# Residue replacements in a minibinder against a Flavobacteriaceae response regulator

The target was a response regulator receiver domain-containing protein from Flavobacteriaceae.

Target sequence: MIHMKKMKIAIVDDNIVFRKLTKIAIEHSDSKDVEVLLFENGQEAFDYIKTYIEDKEQLPKVILLDLNMPVMDGWQFLEETLPINKSHSLNLVIYIVSSSNNDEDIERAKTLSDVKGYLVKPINITQINSLIAELQ

Starting binder sequence: MSEEEKEFLWLFKRQLDKENYEKVVDYMKKKEYKKIDKVLKEVLSEKSESKEHNENMIPLYYVFYHFFIN

Backbone model:
Amino acid sequence: MIHMKKMKIAIVDDNIVFRKLTKIAIEHSDSKDVEVLLFENGQEAFDYIKTYIEDKEQLPKVILLDLNMPVMDGWQFLEETLPINKSHSLNLVIYIVSSSNNDEDIERAKTLSDVKGYLVKPINITQINSLIAELQ
Amino acid sequence: MSEEEKEFLWLFKRQLDKENYEKVVDYMKKKEYKKIDKVLKEVLSEKSESKEHNENMIPLYYVFYHFFIN
């Protein structure tokens, strides 16, 4: 009973097909206590984090972050979010989700300690299960 | 072709063999979504493929169905 709180996973992606696909993959995973948050760009996700910076229960534990988005792209989101992740001890876990294996992006992602992985779209159920298992 | 249709074709290219993918591309250009539905159902019904392949295809089919069939 004490451990009945739902983990929040944020999907940050401007593409409605990929947002829905990722959400369905999460819903079909082994994890039954996950709430999905949907954001259409980095700005929406960043604004949400800033809004709830003092109410950590509302914050996602995991952020699945697309790189190519309008308004605020994934790299800009990381530039804005990682400092407050550290300074406010938000414990956000970020996975970059990309449509291709771009070596330059992969190497850049490895330099960021808060980025736990780089995943190629589409994210499947097995990857979701592995990701959630690592958080326990 | 809409952005959604292009995204679905990109996703199907990763999951379908060449013959089926070429059918789906043609049907998408012609807006024949029920024919695509039939192709996807046949692929899913074969069940000879790995658990990983099915885990990729089932969510993709569900989203396709929601967008274009229902």

All structures and binding effects were computed, not measured, and may be mistaken.

## Leucine 60 to tyrosine

The starting binder served as the initial template. Its Leu60, in helix 4, only grazed target Leu21. Replacement with tyrosine was flagged as a predicted affinity loss. The candidate could not be placed reliably on the target, perhaps because the site lacked room for an aromatic ring.

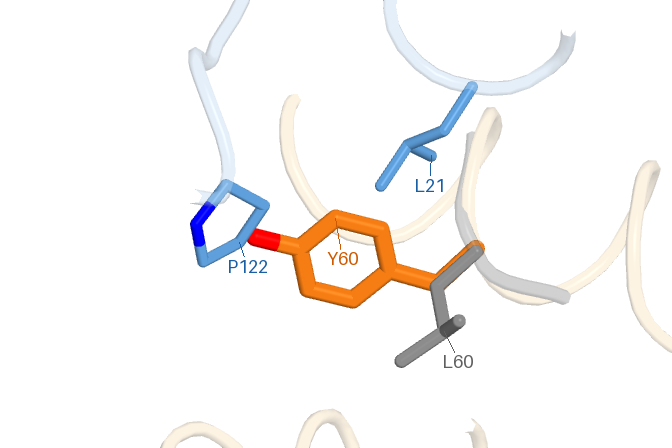
Leucine 60 to tyrosine beside target Leu21 and Pro122, with the old side chain gray, the new one orange and target residues blue. Only one of the repeated predictions is pictured each time, with dashes for its possible hydrogen bonds; the discussion ignores those that don't recur across predictions.

## Glutamate 7 to tyrosine

Binder Glu7, in helix 1, hydrogen-bonded to target Asn15 and lay against Asn15, Val17 and Phe18. With tyrosine there, the binder was predicted to grip more loosely than the template. No dependable complex emerged, suggesting that the ring crowded this patch.

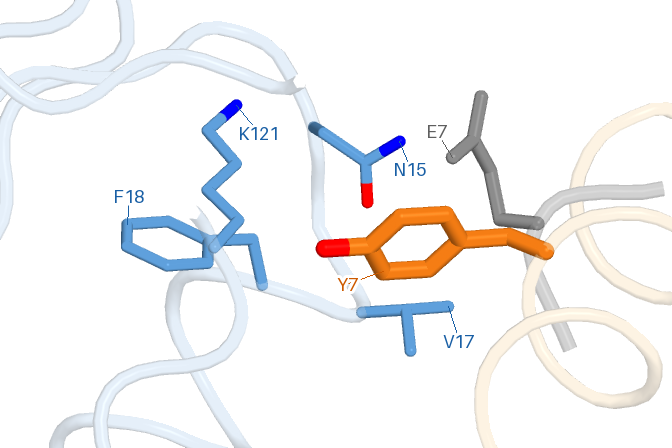
Glutamate 7 to tyrosine, with target Asn15, Val17, Phe18 and Lys121.

## Glutamate 4 to serine, arginine 14 to serine and asparagine 56 to alanine

In binder helix 1, Glu4 touched target Val17, and Arg14 brushed target Val120, Lys121 and Pro122. In helix 4, Asn56 hydrogen-bonded to target Asn124. The computed verdict was far worse than for the template, and the binding geometry was uncertain. Losing the hydrogen bond may have contributed, but the replacements were not separated.

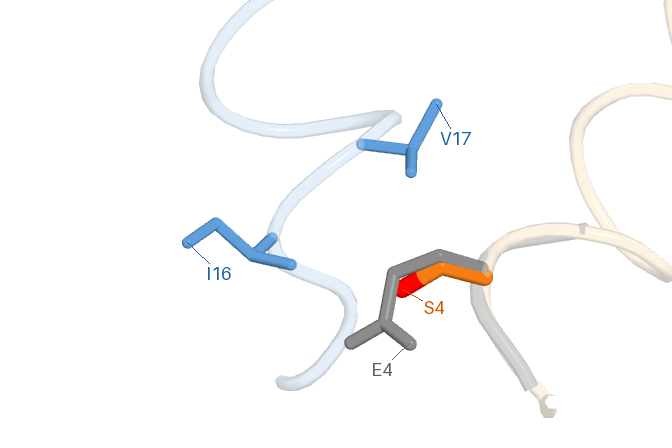
Glutamate 4 to serine, overlaid on the template's pose, with target Ile16 and Val17.

## Leucine 60 to isoleucine

Binder Leu60, at the edge of target Leu21, was exchanged for its isomer. Against the template, the candidate was modelled as about equivalent and was not retained. Ile60 met Leu21 more fully, binder Trp10 traded target Ser99 for Pro122, and binder Glu55 lost its hydrogen bond to the backbone of target Thr126. These shifts may have offset one another.

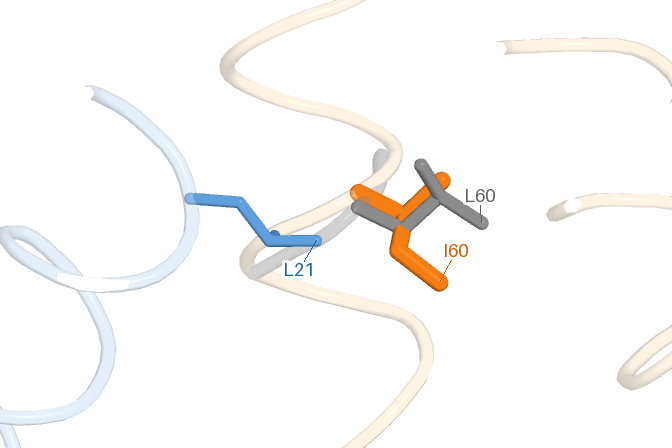
Leucine 60 to isoleucine, with target Leu21.

## Arginine 14 to phenylalanine

Binder Arg14 made only glancing contact with the target loop from Val120 to Pro122. Phenylalanine drew a flag for a large predicted affinity loss. No reliable arrangement was found; a rigid, nonpolar ring may have suited this loop less than a flexible, polar chain.

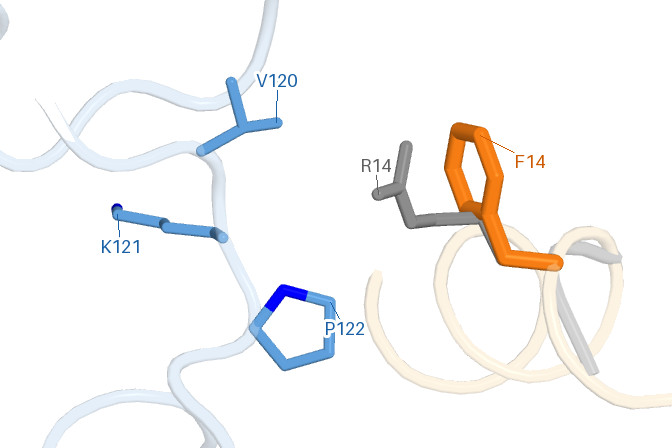
Arginine 14 to phenylalanine, overlaid on the template's pose, with target Val120, Lys121 and Pro122.

## Glutamate 7 to serine

Binder Glu7, which contacted target Asn15, Val17 and Phe18, was shortened to serine. Once this was done, the binder was expected to hold the target far more tightly, and the candidate became the template. Ser7 kept the Asn15 hydrogen bond and the Val17 contact but no longer reached Phe18, while binder Tyr62 eased off target Ile24. The small hydroxyl probably satisfied Asn15 without forcing bulk or charge against the hydrophobic Val17 and Phe18.

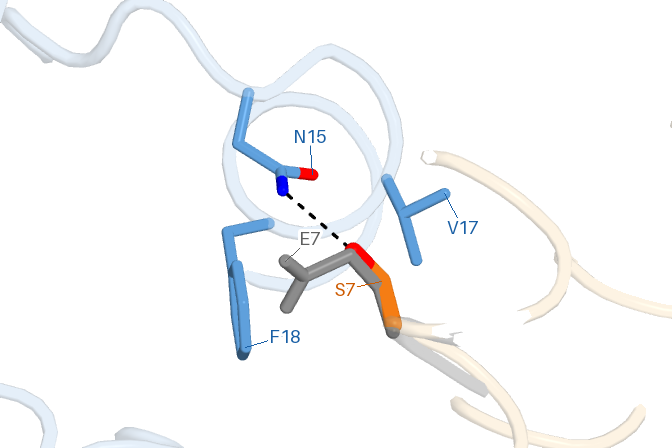
Glutamate 7 to serine, with target Asn15, Val17 and Phe18.

## Glutamate 3 to arginine, lysine 47 to glycine and tyrosine 62 to leucine

Binder Glu3 (helix 1) and Lys47 (helix 3) had no lasting target contacts, and Tyr62 (helix 4) skimmed target Ile24 and His28. The prediction was an improvement, and all three replacements joined Ser7 in the template. Arg3 formed a salt bridge with target Asp14 and touched Asn15, Leu62 settled against target Ile24, and Gly47 stayed unengaged. Charge pairing and a better aliphatic fit were both plausible causes, although no replacement was tested alone.

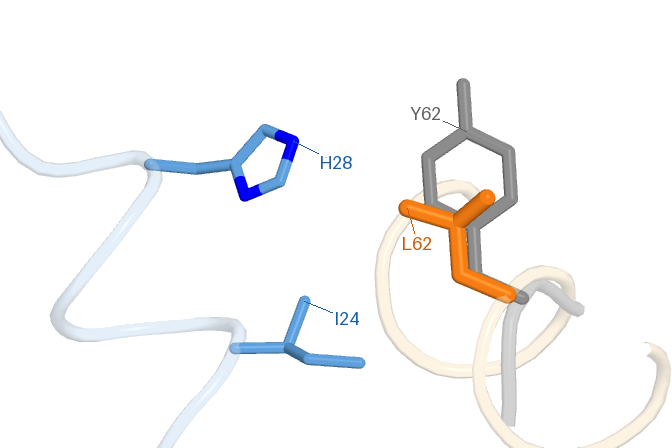
Tyrosine 62 to leucine, with target Ile24 and His28.

## Glutamate 4 to aspartate, serine 7 to glutamine and phenylalanine 67 to leucine

In the template, Glu4 touched target Ile16 and Val17, Ser7 bonded to target Asn15, and Phe67 (helix 4) covered target Ile16, Val17 and Lys20. By comparison, this candidate was computed to be far worse. Asp4 kept only Val17, Leu67 kept only Lys20, and Gln7 lay on target Val17 and Phe18 without the hydrogen bond. Binder Trp10 lost Phe18, although binder Leu60 and Val63 gained target Leu21 and Val17, respectively. The missing bond and reduced hydrophobic cover may both have mattered.

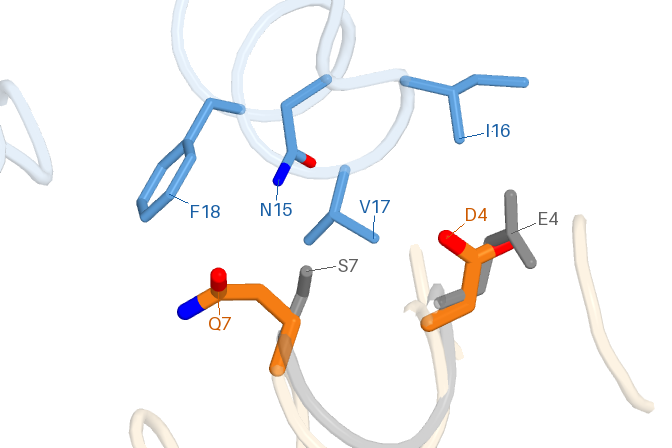
Serine 7 to glutamine and glutamate 4 to aspartate, with target Asn15, Ile16, Val17 and Phe18.

## Glutamate 4 to aspartate

Binder Glu4, resting on target Ile16 and Val17, was next shortened on its own. The replacement was flagged as roughly neutral for predicted affinity and was not adopted. Asp4 again touched only Val17. The Ile16 contact therefore seemed dispensable here, which pointed to Gln7, Leu67 or both in the preceding loss.

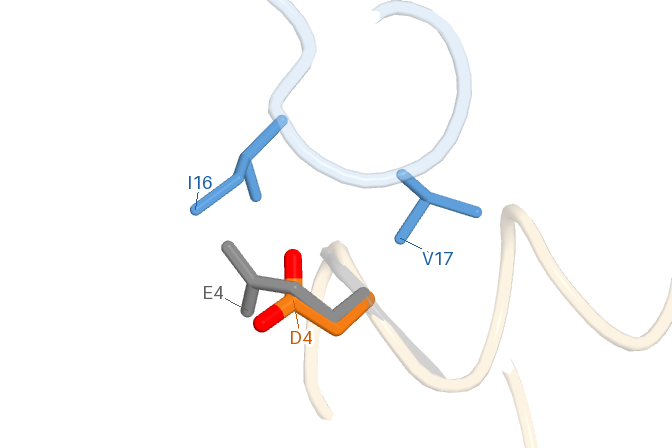
Glutamate 4 to aspartate, with target Ile16 and Val17.

## Serine 7 to phenylalanine

Binder Ser7 hydrogen-bonded to target Asn15 and touched Val17. With phenylalanine in place, the modelled grip was far looser than the template's. The candidate had no trustworthy placement. As with tyrosine, the ring was probably too large, and this side chain could not form the hydrogen bond.

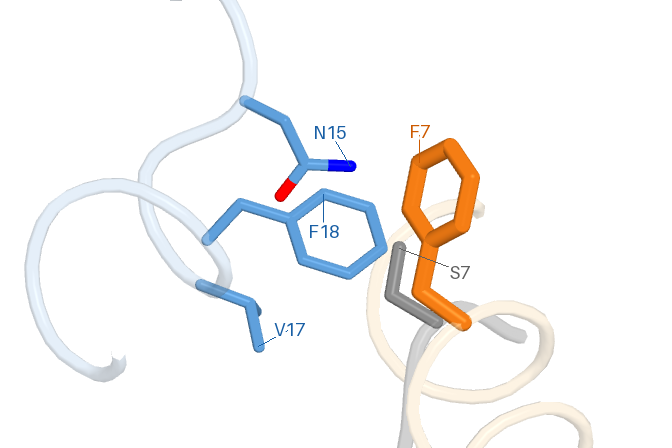
Serine 7 to phenylalanine, with target Asn15, Val17 and Phe18.

## Tryptophan 10 to isoleucine, leucine 11 to phenylalanine and leucine 62 to glutamine

In binder helix 1, Trp10 lay against target Phe18 and Lys121, and Leu11 against target Phe18, Leu21 and Pro122. Binder Leu62 met target Ile24. The prediction for the combination was far worse. Ile10 made no persistent contact, and Gln62 only brushed Ile24. Phe11 touched target Val17, Leu21, Lys121 and Pro122, and binder Arg14 gained a hydrogen bond to the Lys121 backbone. The added contacts apparently could not compensate for those lost at Phe18 and Ile24.

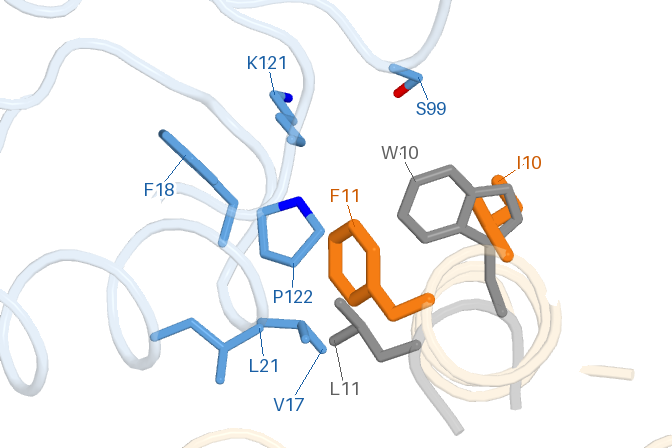
Leucine 11 to phenylalanine and tryptophan 10 to isoleucine, with target Val17, Phe18, Leu21, Ser99, Lys121 and Pro122.

## Valine 63 to tyrosine

Binder Val63, in helix 4, sat against Lys20 and Leu21 of a target helix. Tyrosine was flagged for a large drop in predicted affinity. The bound position became uncertain, possibly because the ring could not fit between the helices.

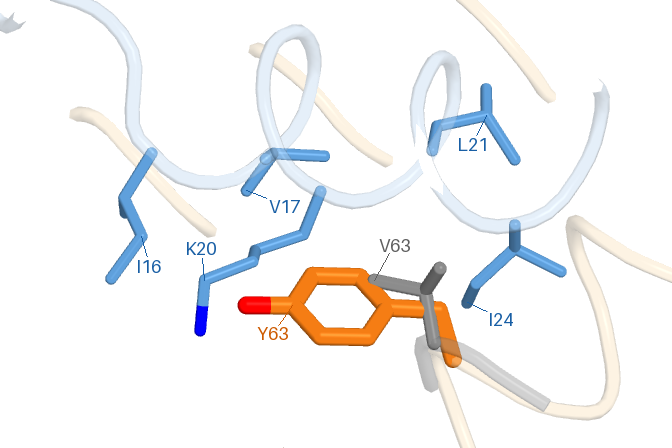
Valine 63 to tyrosine, with target Ile16, Val17, Lys20, Leu21 and Ile24.

## Glutamate 4 to tryptophan, phenylalanine 8 to valine and valine 63 to glutamate

Binder Glu4 contacted target Ile16 and Val17, binder Phe8 (helix 1) shared Val17, and binder Val63 met target Lys20 and Leu21. After these replacements, the binder was predicted to hold far more weakly than the template. No well-defined complex resulted. Reshaped packing around Val17 or a charge beside Leu21 could have been responsible, but their effects were not distinguished.

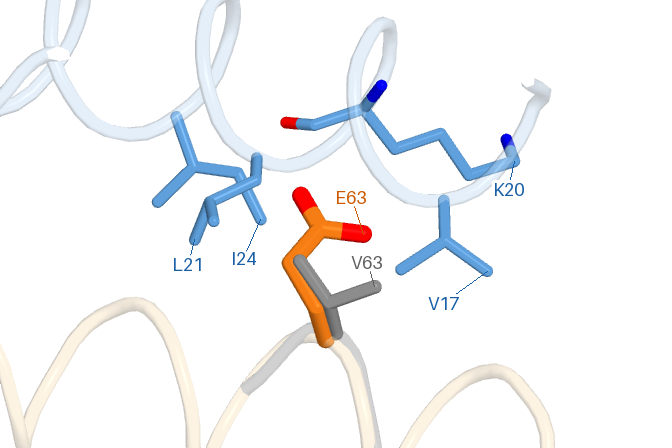
Valine 63 to glutamate, overlaid on the template's pose, with target Val17, Lys20, Leu21 and Ile24.

## Tryptophan 10 to isoleucine

Binder Trp10, which spanned target Phe18 and Lys121, was replaced alone. The computed call was far worse than the template. Ile10 again failed to engage the target, suggesting that the indole's reach and broad face were needed. This replacement could by itself have explained the loss in the earlier combination containing it.

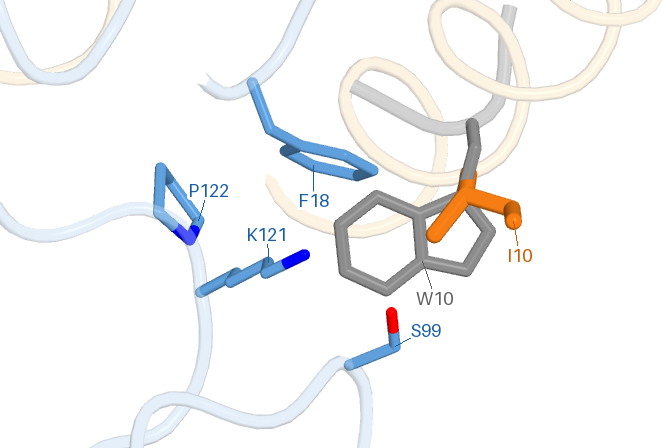
Tryptophan 10 to isoleucine, with target Phe18, Ser99, Lys121 and Pro122.

## Arginine 14 to glutamine

In the template, Arg14 now rested on target Pro122. Relative to it, the glutamine candidate was predicted to be about equivalent and was not carried forward. Gln14 lightly touched target Lys121 and Pro122. Positive charge thus seemed unnecessary when the side chain remained long, flexible and polar.

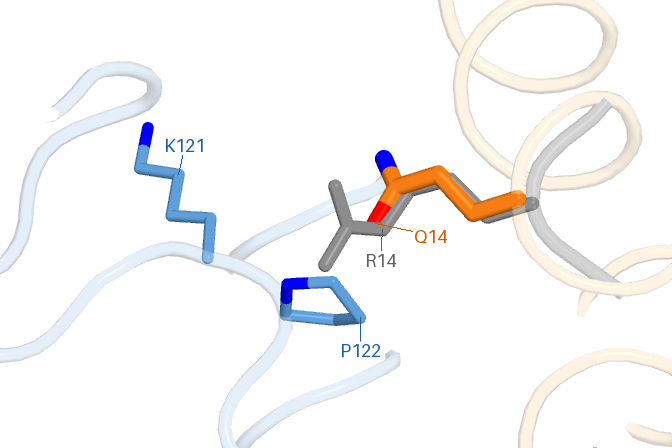
Arginine 14 to glutamine, with target Lys121 and Pro122.

## Arginine 3 to glutamate, glutamate 4 to aspartate and serine 7 to glycine

Binder Arg3 paired with target Asp14, binder Glu4 touched target Ile16 and Val17, and binder Ser7 bonded to target Asn15. The set was flagged as a large predicted affinity loss, and its placement was unreliable. Since Asp4 alone had been tolerated, likelier causes were repulsion between Glu3 and Asp14, or glycine's lack of a hydroxyl and its tendency to loosen helices.

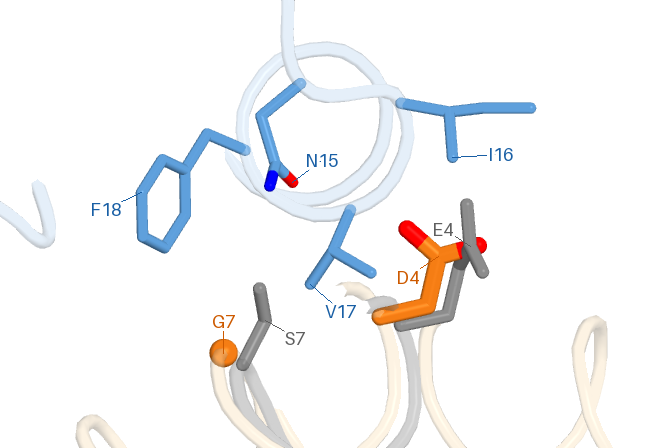
Glutamate 4 to aspartate and serine 7 to glycine, with target Asn15, Ile16, Val17 and Phe18.

## Final design and target preferences

The best design combined glutamate 7 to serine with glutamate 3 to arginine, lysine 47 to glycine and tyrosine 62 to leucine. It was predicted to be far better than the starting binder, and its interface was modelled with confidence.

Final binder sequence: MSREEKSFLWLFKRQLDKENYEKVVDYMKKKEYKKIDKVLKEVLSEGSESKEHNENMIPLYLVFYHFFIN

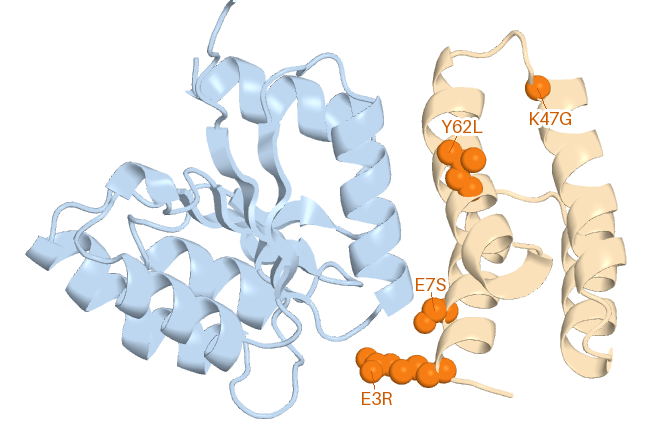
The final complex, with the target pale blue, the binder pale orange and side chains that differ from the start as orange spheres.

Binder helices 1 and 4 carried the interface. On helix 1, the predictions most clearly favored a small hydrogen-bonding residue at position 7, facing target Asn15, and a large aromatic at position 10, across target Phe18 and Lys121. Binder Phe8 and Leu11 added hydrophobic cover, while position 4 accepted either acidic residue and position 14 accepted arginine or glutamine. A positive charge at position 3, near target Asp14, was favored only as part of a combination, as was leucine at position 62, against target Ile24.

On helix 4, the predictions favored compact aliphatic residues at positions 60 and 63, near target Leu21. The final model also placed binder Phe67 over target Ile16, Val17 and Lys20, and binder Pro59 on target Ile24, with hydrogen bonds from binder Glu55 and Asn56 to target Thr126 and Asn124, respectively; none of these was probed alone. The changes to avoid, by these predictions, were aromatic rings at binder positions 7, 14, 60 and 63, and shrinking Trp10 to isoleucine.